Sequential edits to an 82-residue minibinder against an unannotated bacterial protein

The target was an unannotated protein from Bacteria, and the sequence used may be only one domain of it.

Target sequence: MSSDYNIIKLHEGKVVDDEAISLMQLSRICHLPPAFVVELVDEGILEPDGESASNWRFSFSVVERVKTVARFQHDLDVNLAGAALALELLDRIETLRAQLKQQ

Starting binder sequence: MPEYLEVSERQQKVLDEYKANPDKYTLEEVKEKLKKIGEEVKEKYEVKDERDLRIMARLNEFYIEMAEEYSEEYEAEKAARQ

This is the structural model for those sequences.
Amino acid sequence: MSSDYNIIKLHEGKVVDDEAISLMQLSRICHLPPAFVVELVDEGILEPDGESASNWRFSFSVVERVKTVARFQHDLDVNLAGAALALELLDRIETLRAQLKQQ
Amino acid sequence: MPEYLEVSERQQKVLDEYKANPDKYTLEEVKEKLKKIGEEVKEKYEVKDERDLRIMARLNEFYIEMAEEYSEEYEAEKAARQ
């Protein structure tokens, strides 16, 4: 079956692949339950490729983003929507800084 | 503890037990157990919030698909040993 072939090829991808890790891999790396990762996707904080949670592919670069959200909730006692807003503002700041450097 | 965290924890234990003892359970038994956990938690806490229900549904989908993927891999490995 073609879906099995695609799954097998993804499994042969190594953790050293720059761009793709699974929900379970992200959960293990960040030491957070899969339910938290699902929350982040539901809130729009993470936007993986793939149509279902079992087939989601995350960029490895999101690991630091997940850790930052978890820290915001713990250290600042904000809900997930507040953490999402903070991340959005930080992203915008970096965009503006990059634009200024190009002047 | 948010209700979907209890779902996630209990469903993970079911998947782990299945992977440790693949011949002890049928895939259908595992899937039924995973579904029942979601239903029990939903009923126990009278979960009505649409966000929570959506997260619980995605968790159930995730764990059922993980069990299906494992079953397929196990049966393929078992057949390859012939």
């Amino acid at each position: 079956m073609s879906s099995d072939y695609n799954i097998i090829k993804l499994h042969e991808g190594k953790v050293v692949d720059d761009e793709a890790i699974s929900l379970m891999q992200l959960s293990r790396i960040c030491h957070l339950p899969p339910a938290f990762v699902v929350e982040l996707v539901d809130e729009g904080i993470l936007e993986p490729d793939g149509e279902s949670a079992s087939n989601w592919r995350f960029s490895f670069s999101v690991v630091e983003r997940v850790k930052t959200v978890a820290r915001f909730q713990h250290d600042l006692d904000v809900n997930l929507a507040g953490a999402a807003l903070a991340l959005e503002l930080l992203d915008r700041i970096e965009t503006l800084r990059a634009q200024l450097k190009q002047q | 503890m948010p209700e979907y965290l209890e779902v996630s924890e209990r469903q993970q234990k079911v998947l782990d037990e299945y992977k440790a003892n693949p011949d002890k359970y049928t895939l259908e038994e595992v899937k039924e157990k995973l579904k029942k956990i979601g239903e029990e938690v939903k009923e126990k806490y009278e979960v009505k919030d649409e966000r929570d229900l959506r997260i619980m549904a995605r968790l159930n989908e995730f764990y059922i698909e993980m069990a299906e993927e494992y079953s397929e891999e196990y049966e393929a490995e078992k057949a390859a040993r012939q």

Every structure and every statement about binding below was computed from predicted models; nothing was measured in the laboratory.

The first round made the edit L5D in helix 1 of the binder. L5 had lain against P33, a proline in a loop of the target. The variant was predicted to bind more weakly than the starting design, which stayed the running best. D5 was not placed reliably against the target. A likely reason is that a short, charged side chain is a poor partner for the nonpolar ring of a proline.

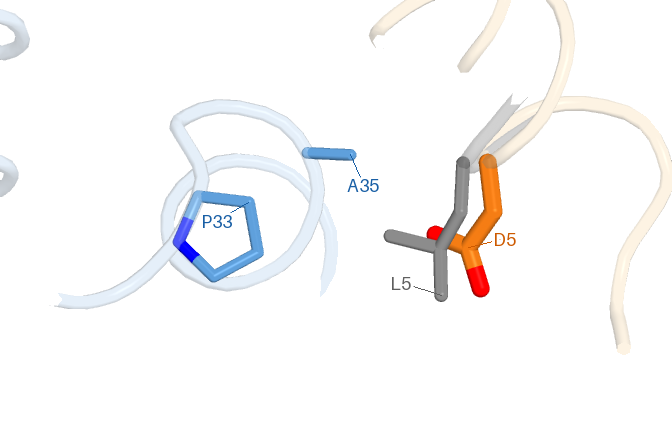
Close-up of the L5D edit with target residues P33 and A35; the old side chain is gray, the new one orange and the target blue. Each close-up shows one of several predicted models, with close polar atoms joined by dashes; a bond that most other predictions lack is treated as absent in the text.

The next round joined two edits in helix 3, Y63A/E72K. Y63 had only grazed the target's P34, and E72 had made no steady contact. Predicted affinity decreased, and the starting design was kept. Neither new residue had a dependable position at the interface. Alanine removes the aromatic ring near P34, which may have contributed, but the pair cannot be separated and the earlier contacts were too slight to explain much.

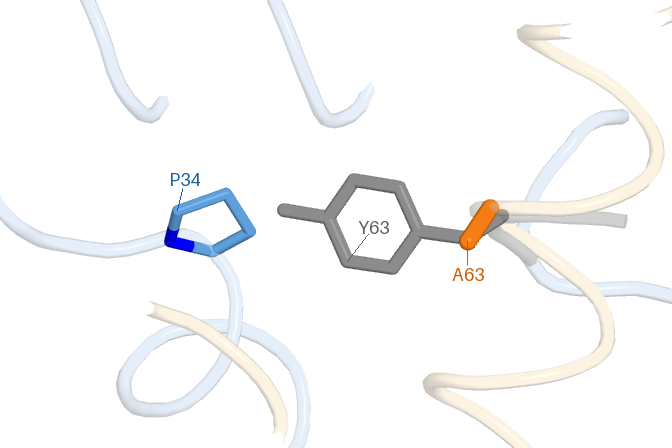
Close-up of the Y63A edit with target residue P34.

L59N/E65Q followed, again in helix 3. L59 had packed against A35 and V38 on a target helix, while E65 had hydrogen-bonded to S52 and S54 and rested against S54. Together the edits gave a variant predicted to bind much more weakly, so the running best did not change. The model gave no trustworthy placement for N59 or Q65. Putting a polar amide where leucine had met two nonpolar residues probably cost something, though the share due to E65Q is unknown.

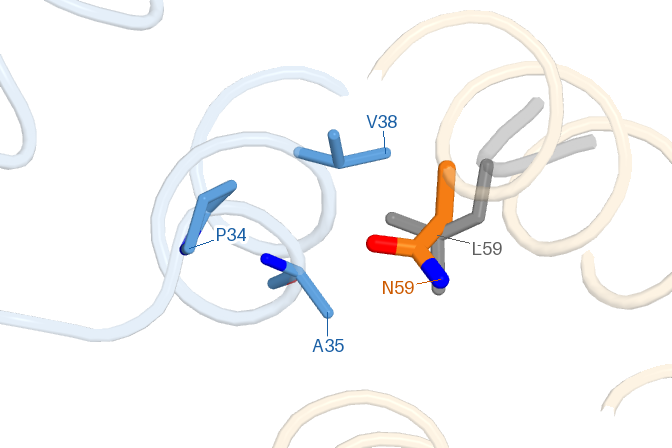
Close-up of the L59N edit with target residues P34, A35 and V38.

In the following round the edit was S8W, in helix 1. S8 was a small residue sitting against the target's A35. Predicted affinity decreased by a large margin, and S8 was retained. W8 had no reliable pose. The simplest inference is one of size: the space that held a serine beside A35 was probably too tight for a bulky indole.

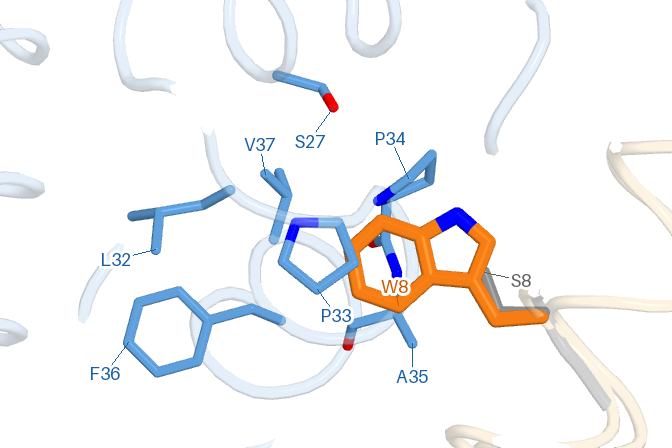
Close-up of the S8W edit, laid onto the earlier design's pose, with target residues S27, L32, P33, P34, A35, F36 and V37.

Position 5 was then edited again, this time as L5Y. The leucine's one partner had been P33. This variant was predicted to bind more tightly than the starting design and became the running best, with Y5 carried forward. Y5 kept P33, added packing against A35, F36 and E39, and formed a hydrogen bond to E39, while S8 lost its contact with A35. Tyrosine probably suited the site because it offers both a broad aromatic face and a polar hydroxyl.

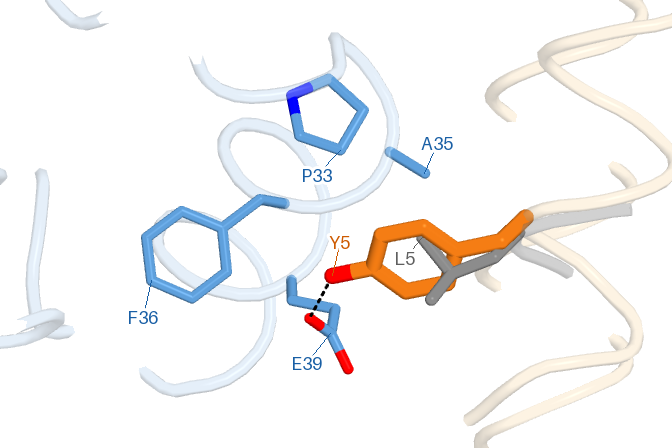
Close-up of the L5Y edit with target residues P33, A35, F36 and E39.

The next pair was L59V/E69Y, in helix 3. L59 packed on A35 and V38; E69 had no steady partner. Set against the running best, the variant was predicted to bind much more weakly, and neither edit was kept. V59 still met A35 and V38, and Y69 found packing against the target's G13, but Y4 in helix 1 lost both its hydrogen bond to E39 and its packing there. That loss may account for part of the drop, without showing which edit caused it.

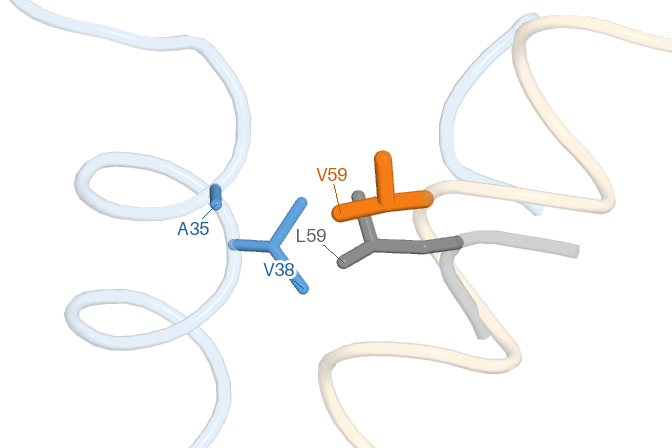
Close-up of the L59V edit, from the round that also carried E69Y, with target residues A35 and V38.

L59V was also tried alone, with L59 again starting from its contacts with A35 and V38. It too was predicted to bind more weakly, though the fall was not as large as for the pair, and L59 stayed. V59 touched the same two residues. R51 gained packing on E39 and R58 a salt bridge with D42, yet Y4 again lost E39. Valine is shorter than leucine, and this may have let the helices settle less favorably. The gap between the two rounds suggests that E69Y did further harm.

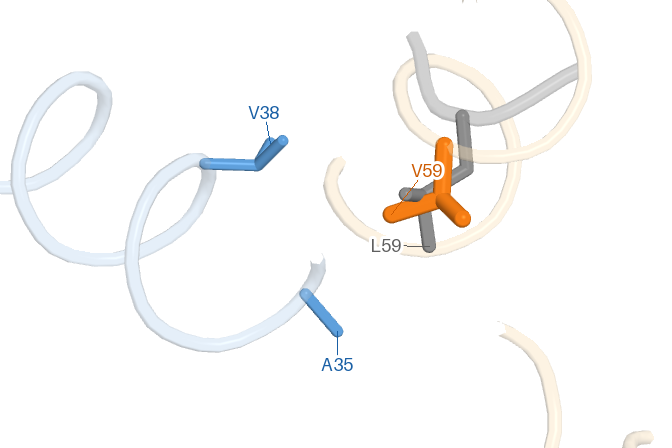
Close-up of the L59V edit made alone, with target residues A35 and V38.

Y4K/F62I changed one residue in each of helices 1 and 3. Y4 hydrogen-bonded to E39 and packed on it, and F62 nestled among L23, M24, A53 and S54 of the target. Predicted affinity decreased sharply, leaving the running best in place. Neither K4 nor I62 could be placed with confidence. Lysine's positive charge might have been expected to suit E39, so the loss of two aromatic rings at once is the likelier cause, although the edits were not tested apart.

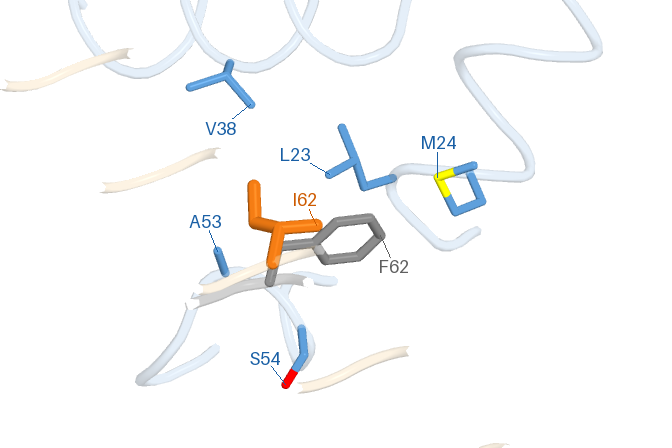
Close-up of the F62I edit with target residues L23, M24, V38, A53 and S54.

The next round combined Y4R with R58G. Y4 had the same two interactions with E39, and R58, in helix 3, lay against V38 and W56. The combination was predicted to bind much more weakly, and the design went forward unaltered. R4 and G58 had no dependable contacts. Glycine has no side chain to offer and tends to loosen a helix, which may have hurt, but Y4R could equally be to blame.

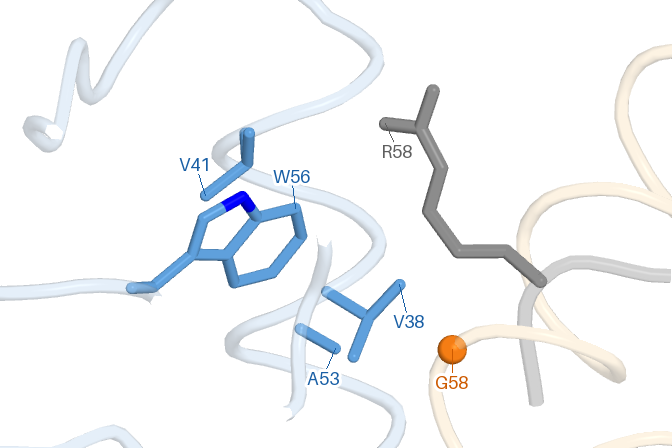
Close-up of the R58G edit with target residues V38, V41, A53 and W56.

R51L/F62W came next, both in helix 3. R51 held a salt bridge with E39, and F62 packed on L23, M24, A53 and S54. A large decrease in predicted affinity followed, and both original residues remained. The new side chains were not positioned reliably. Leucine cannot replace a charge opposite an acidic residue, which probably mattered; whether the larger tryptophan also failed to fit cannot be told from this pair.

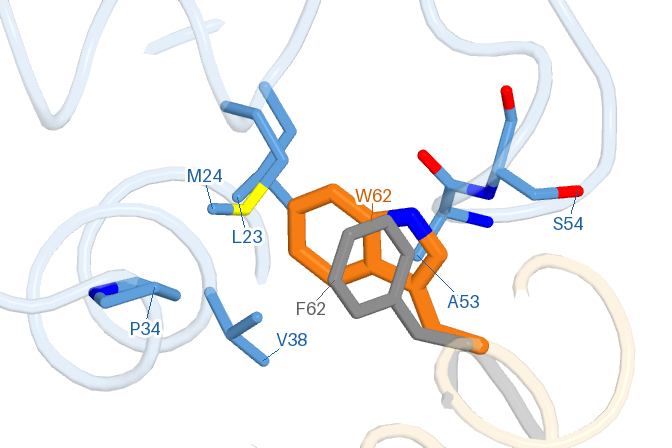
Close-up of the F62W edit, laid onto the earlier design's pose, with target residues L23, M24, P34, V38, A53 and S54.

R51N then tested position 51 by itself, where the arginine's salt bridge with E39 was again at stake. The variant was predicted to bind more weakly, and R51 was kept. N51 merely brushed D42. R58 picked up a salt bridge with D42, but L59 lost its packing on V38. Asparagine is shorter and uncharged, so it likely could not make up for the missing salt bridge.

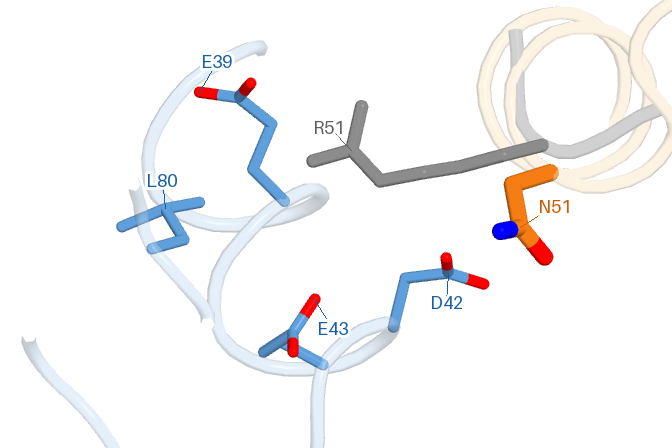
Close-up of the R51N edit with target residues E39, D42, E43 and L80.

In L59N/E65V, L59 again began against A35 and V38, and E65 with its hydrogen bonds to S52 and S54 and its packing on S54. This pair was predicted to bind far more weakly than the running best, which was left as it was. Neither N59 nor V65 had a credible pose. The result agrees with the earlier L59N pair, and a polar residue against A35 and V38 is a plausible shared cause, but valine also gave up E65's hydrogen-bonding ability.

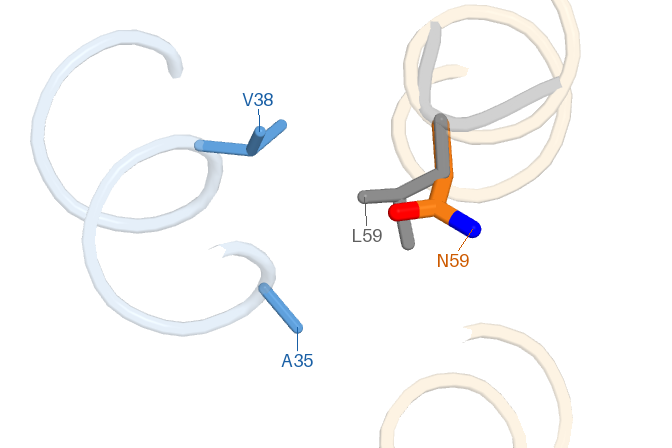
Close-up of the L59N edit from the pair with E65V, laid onto the earlier design's pose, with target residues A35 and V38.

Q12I/E69S paired an edit in helix 1 with one in helix 3. Q12 had come only slightly near M24, and E69 still lacked a steady partner. Predicted affinity decreased greatly, so neither edit was carried forward. I12 did pack against P34, while S69 made no steady contact. The contacts therefore do not explain the result.

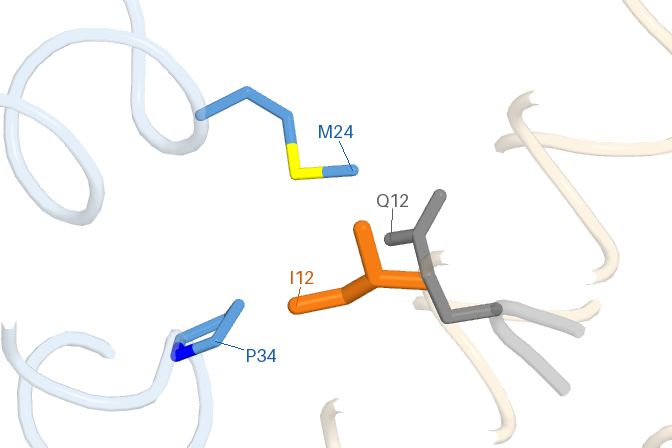
Close-up of the Q12I edit with target residues M24 and P34.

The following round made D52A/E69K, both in helix 3, at two positions without steady target contacts. The variant was predicted to bind more tightly than the L5Y design, and it became the running best with both edits carried forward. A52 still touched nothing. K69 formed hydrogen bonds to the backbone of S54 and to N55, and S8 regained its packing on A35 along with a hydrogen bond to that residue's backbone. The new K69 contacts are a likely source of the gain, but D52A cannot be ruled out as a contributor.

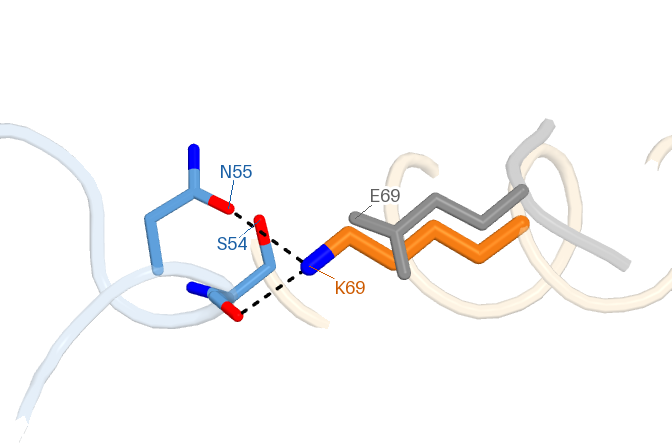
Close-up of the E69K edit with target residues S54 and N55.

R51Y was the next edit. In the new running best, R51 formed salt bridges with three acidic target residues, E39, D42 and E43. Its replacement was predicted to bind much more weakly, and the arginine stayed. Y51 packed on E39 and hydrogen-bonded to it, but the binder's pose shifted, Y5 lost its packing on E39, and L59 lost V38. A neutral tyrosine probably could not stand in for a positive charge facing three negative ones.

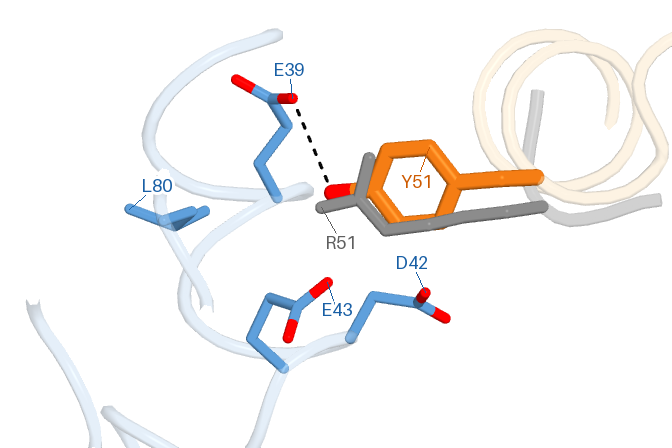
Close-up of the R51Y edit with target residues E39, D42, E43 and L80.

L15F/F62A involved L15 in helix 1, which scarcely reached M24, and F62 with its packing on L23, M24, A53 and S54. The pair was predicted to bind more weakly, and the running best held. F15 had no steady contact, and A62 only skimmed L23 and M24. E65 lost its hydrogen bonds to S52 and S54, and K69 lost the one to the backbone of S54, despite new contacts made by R58, L59 and E61. Alanine is probably too small to fill the place of the phenylalanine, though L15F was changed at the same time.

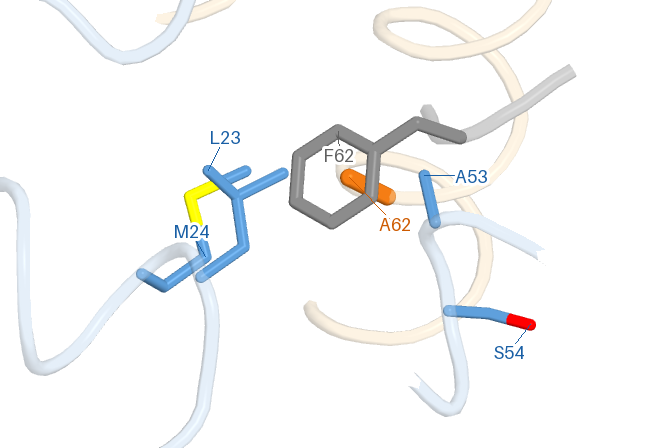
Close-up of the F62A edit with target residues L23, M24, A53 and S54.

With R58L/Y63T, the edits returned to helix 3. R58 packed on V38, A53 and W56, and Y63 lightly touched P34. Predicted affinity decreased by a wide margin, and both edits were dropped. L58 retained only V38, T63 made no steady contact, and L59 lost V38. These are modest losses for so large a fall, and they do not show which edit was responsible.

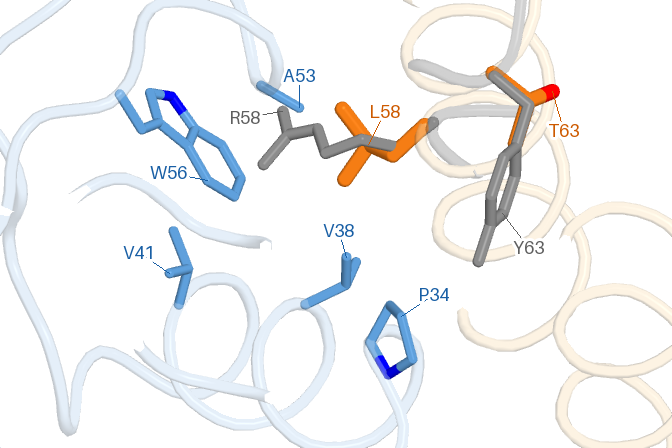
Close-up of the R58L and Y63T edits with target residues P34, V38, V41, A53 and W56.

S8N/R58T paired position 8 in helix 1 with position 58 in helix 3. S8 packed on A35 and hydrogen-bonded to its backbone; R58 had the same three partners as before. This variant was predicted to bind more tightly and replaced the running best, with both edits kept. N8 preserved both interactions with A35 and added packing on P34. T58 touched only V38, and L59 lost V38. The slightly larger, still polar asparagine may explain the gain, but the two edits were not separated.

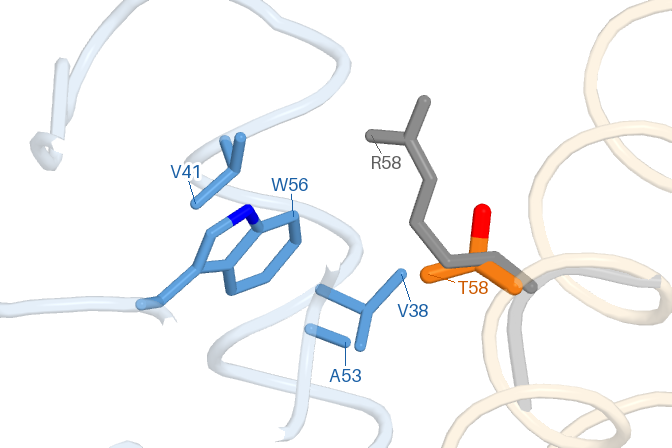
Close-up of the R58T edit with target residues V38, V41, A53 and W56.

This last variant was the best design overall. It carried L5Y, S8N, D52A, R58T and E69K, and was predicted to bind much more tightly than the starting design.

Final binder sequence: MPEYYEVNERQQKVLDEYKANPDKYTLEEVKEKLKKIGEEVKEKYEVKDERALRIMATLNEFYIEMAEKYSEEYEAEKAARQ

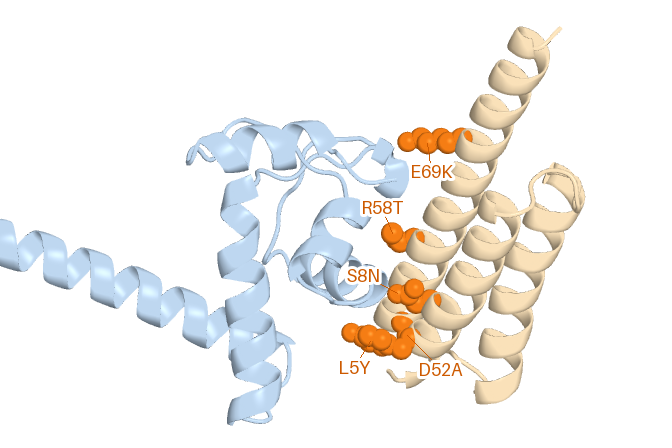
The whole final complex, with the target in pale blue, the binder in pale orange and the side chains that differ from the start as orange spheres.

Taken together, the predictions favor a binder that presents helices 1 and 3 to this target, with a positive charge at position 51 facing E39, D42 and E43. Asparagine and tyrosine there each lowered predicted affinity when tried alone. R54, never edited, adds a salt bridge with D42. In helix 1, the predictions favor tyrosine at position 5, where it meets P33, A35 and E39; leucine was weaker and aspartate weaker still than leucine. Position 8 favors a small polar residue beside A35, with tryptophan best avoided. Asparagine did well there, but only alongside R58T.

Nonpolar contacts call for closer matching. Leucine is favored at position 59, since valine alone was predicted to be worse and both pairs containing asparagine fell sharply. Phenylalanine is the safest choice at position 62, against L23, M24, A53 and S54, although isoleucine, tryptophan and alanine were tried there only in pairs. The same doubt applies to keeping Y4 near E39, because lysine and arginine each came with a second edit.

At the far end of the interface, the predictions favor lysine at position 69, within reach of S54 and N55, with its credit shared with D52A. E65 is worth keeping for its hydrogen bonds to S52 and S54, though its replacements were always tested with L59N. Position 58 does not appear to need arginine: threonine belonged to the best design, while glycine and leucine appeared only in losing pairs. Overall, the edits to avoid are those that remove the positive charge at 51, crowd position 8, or put a polar side chain at 59.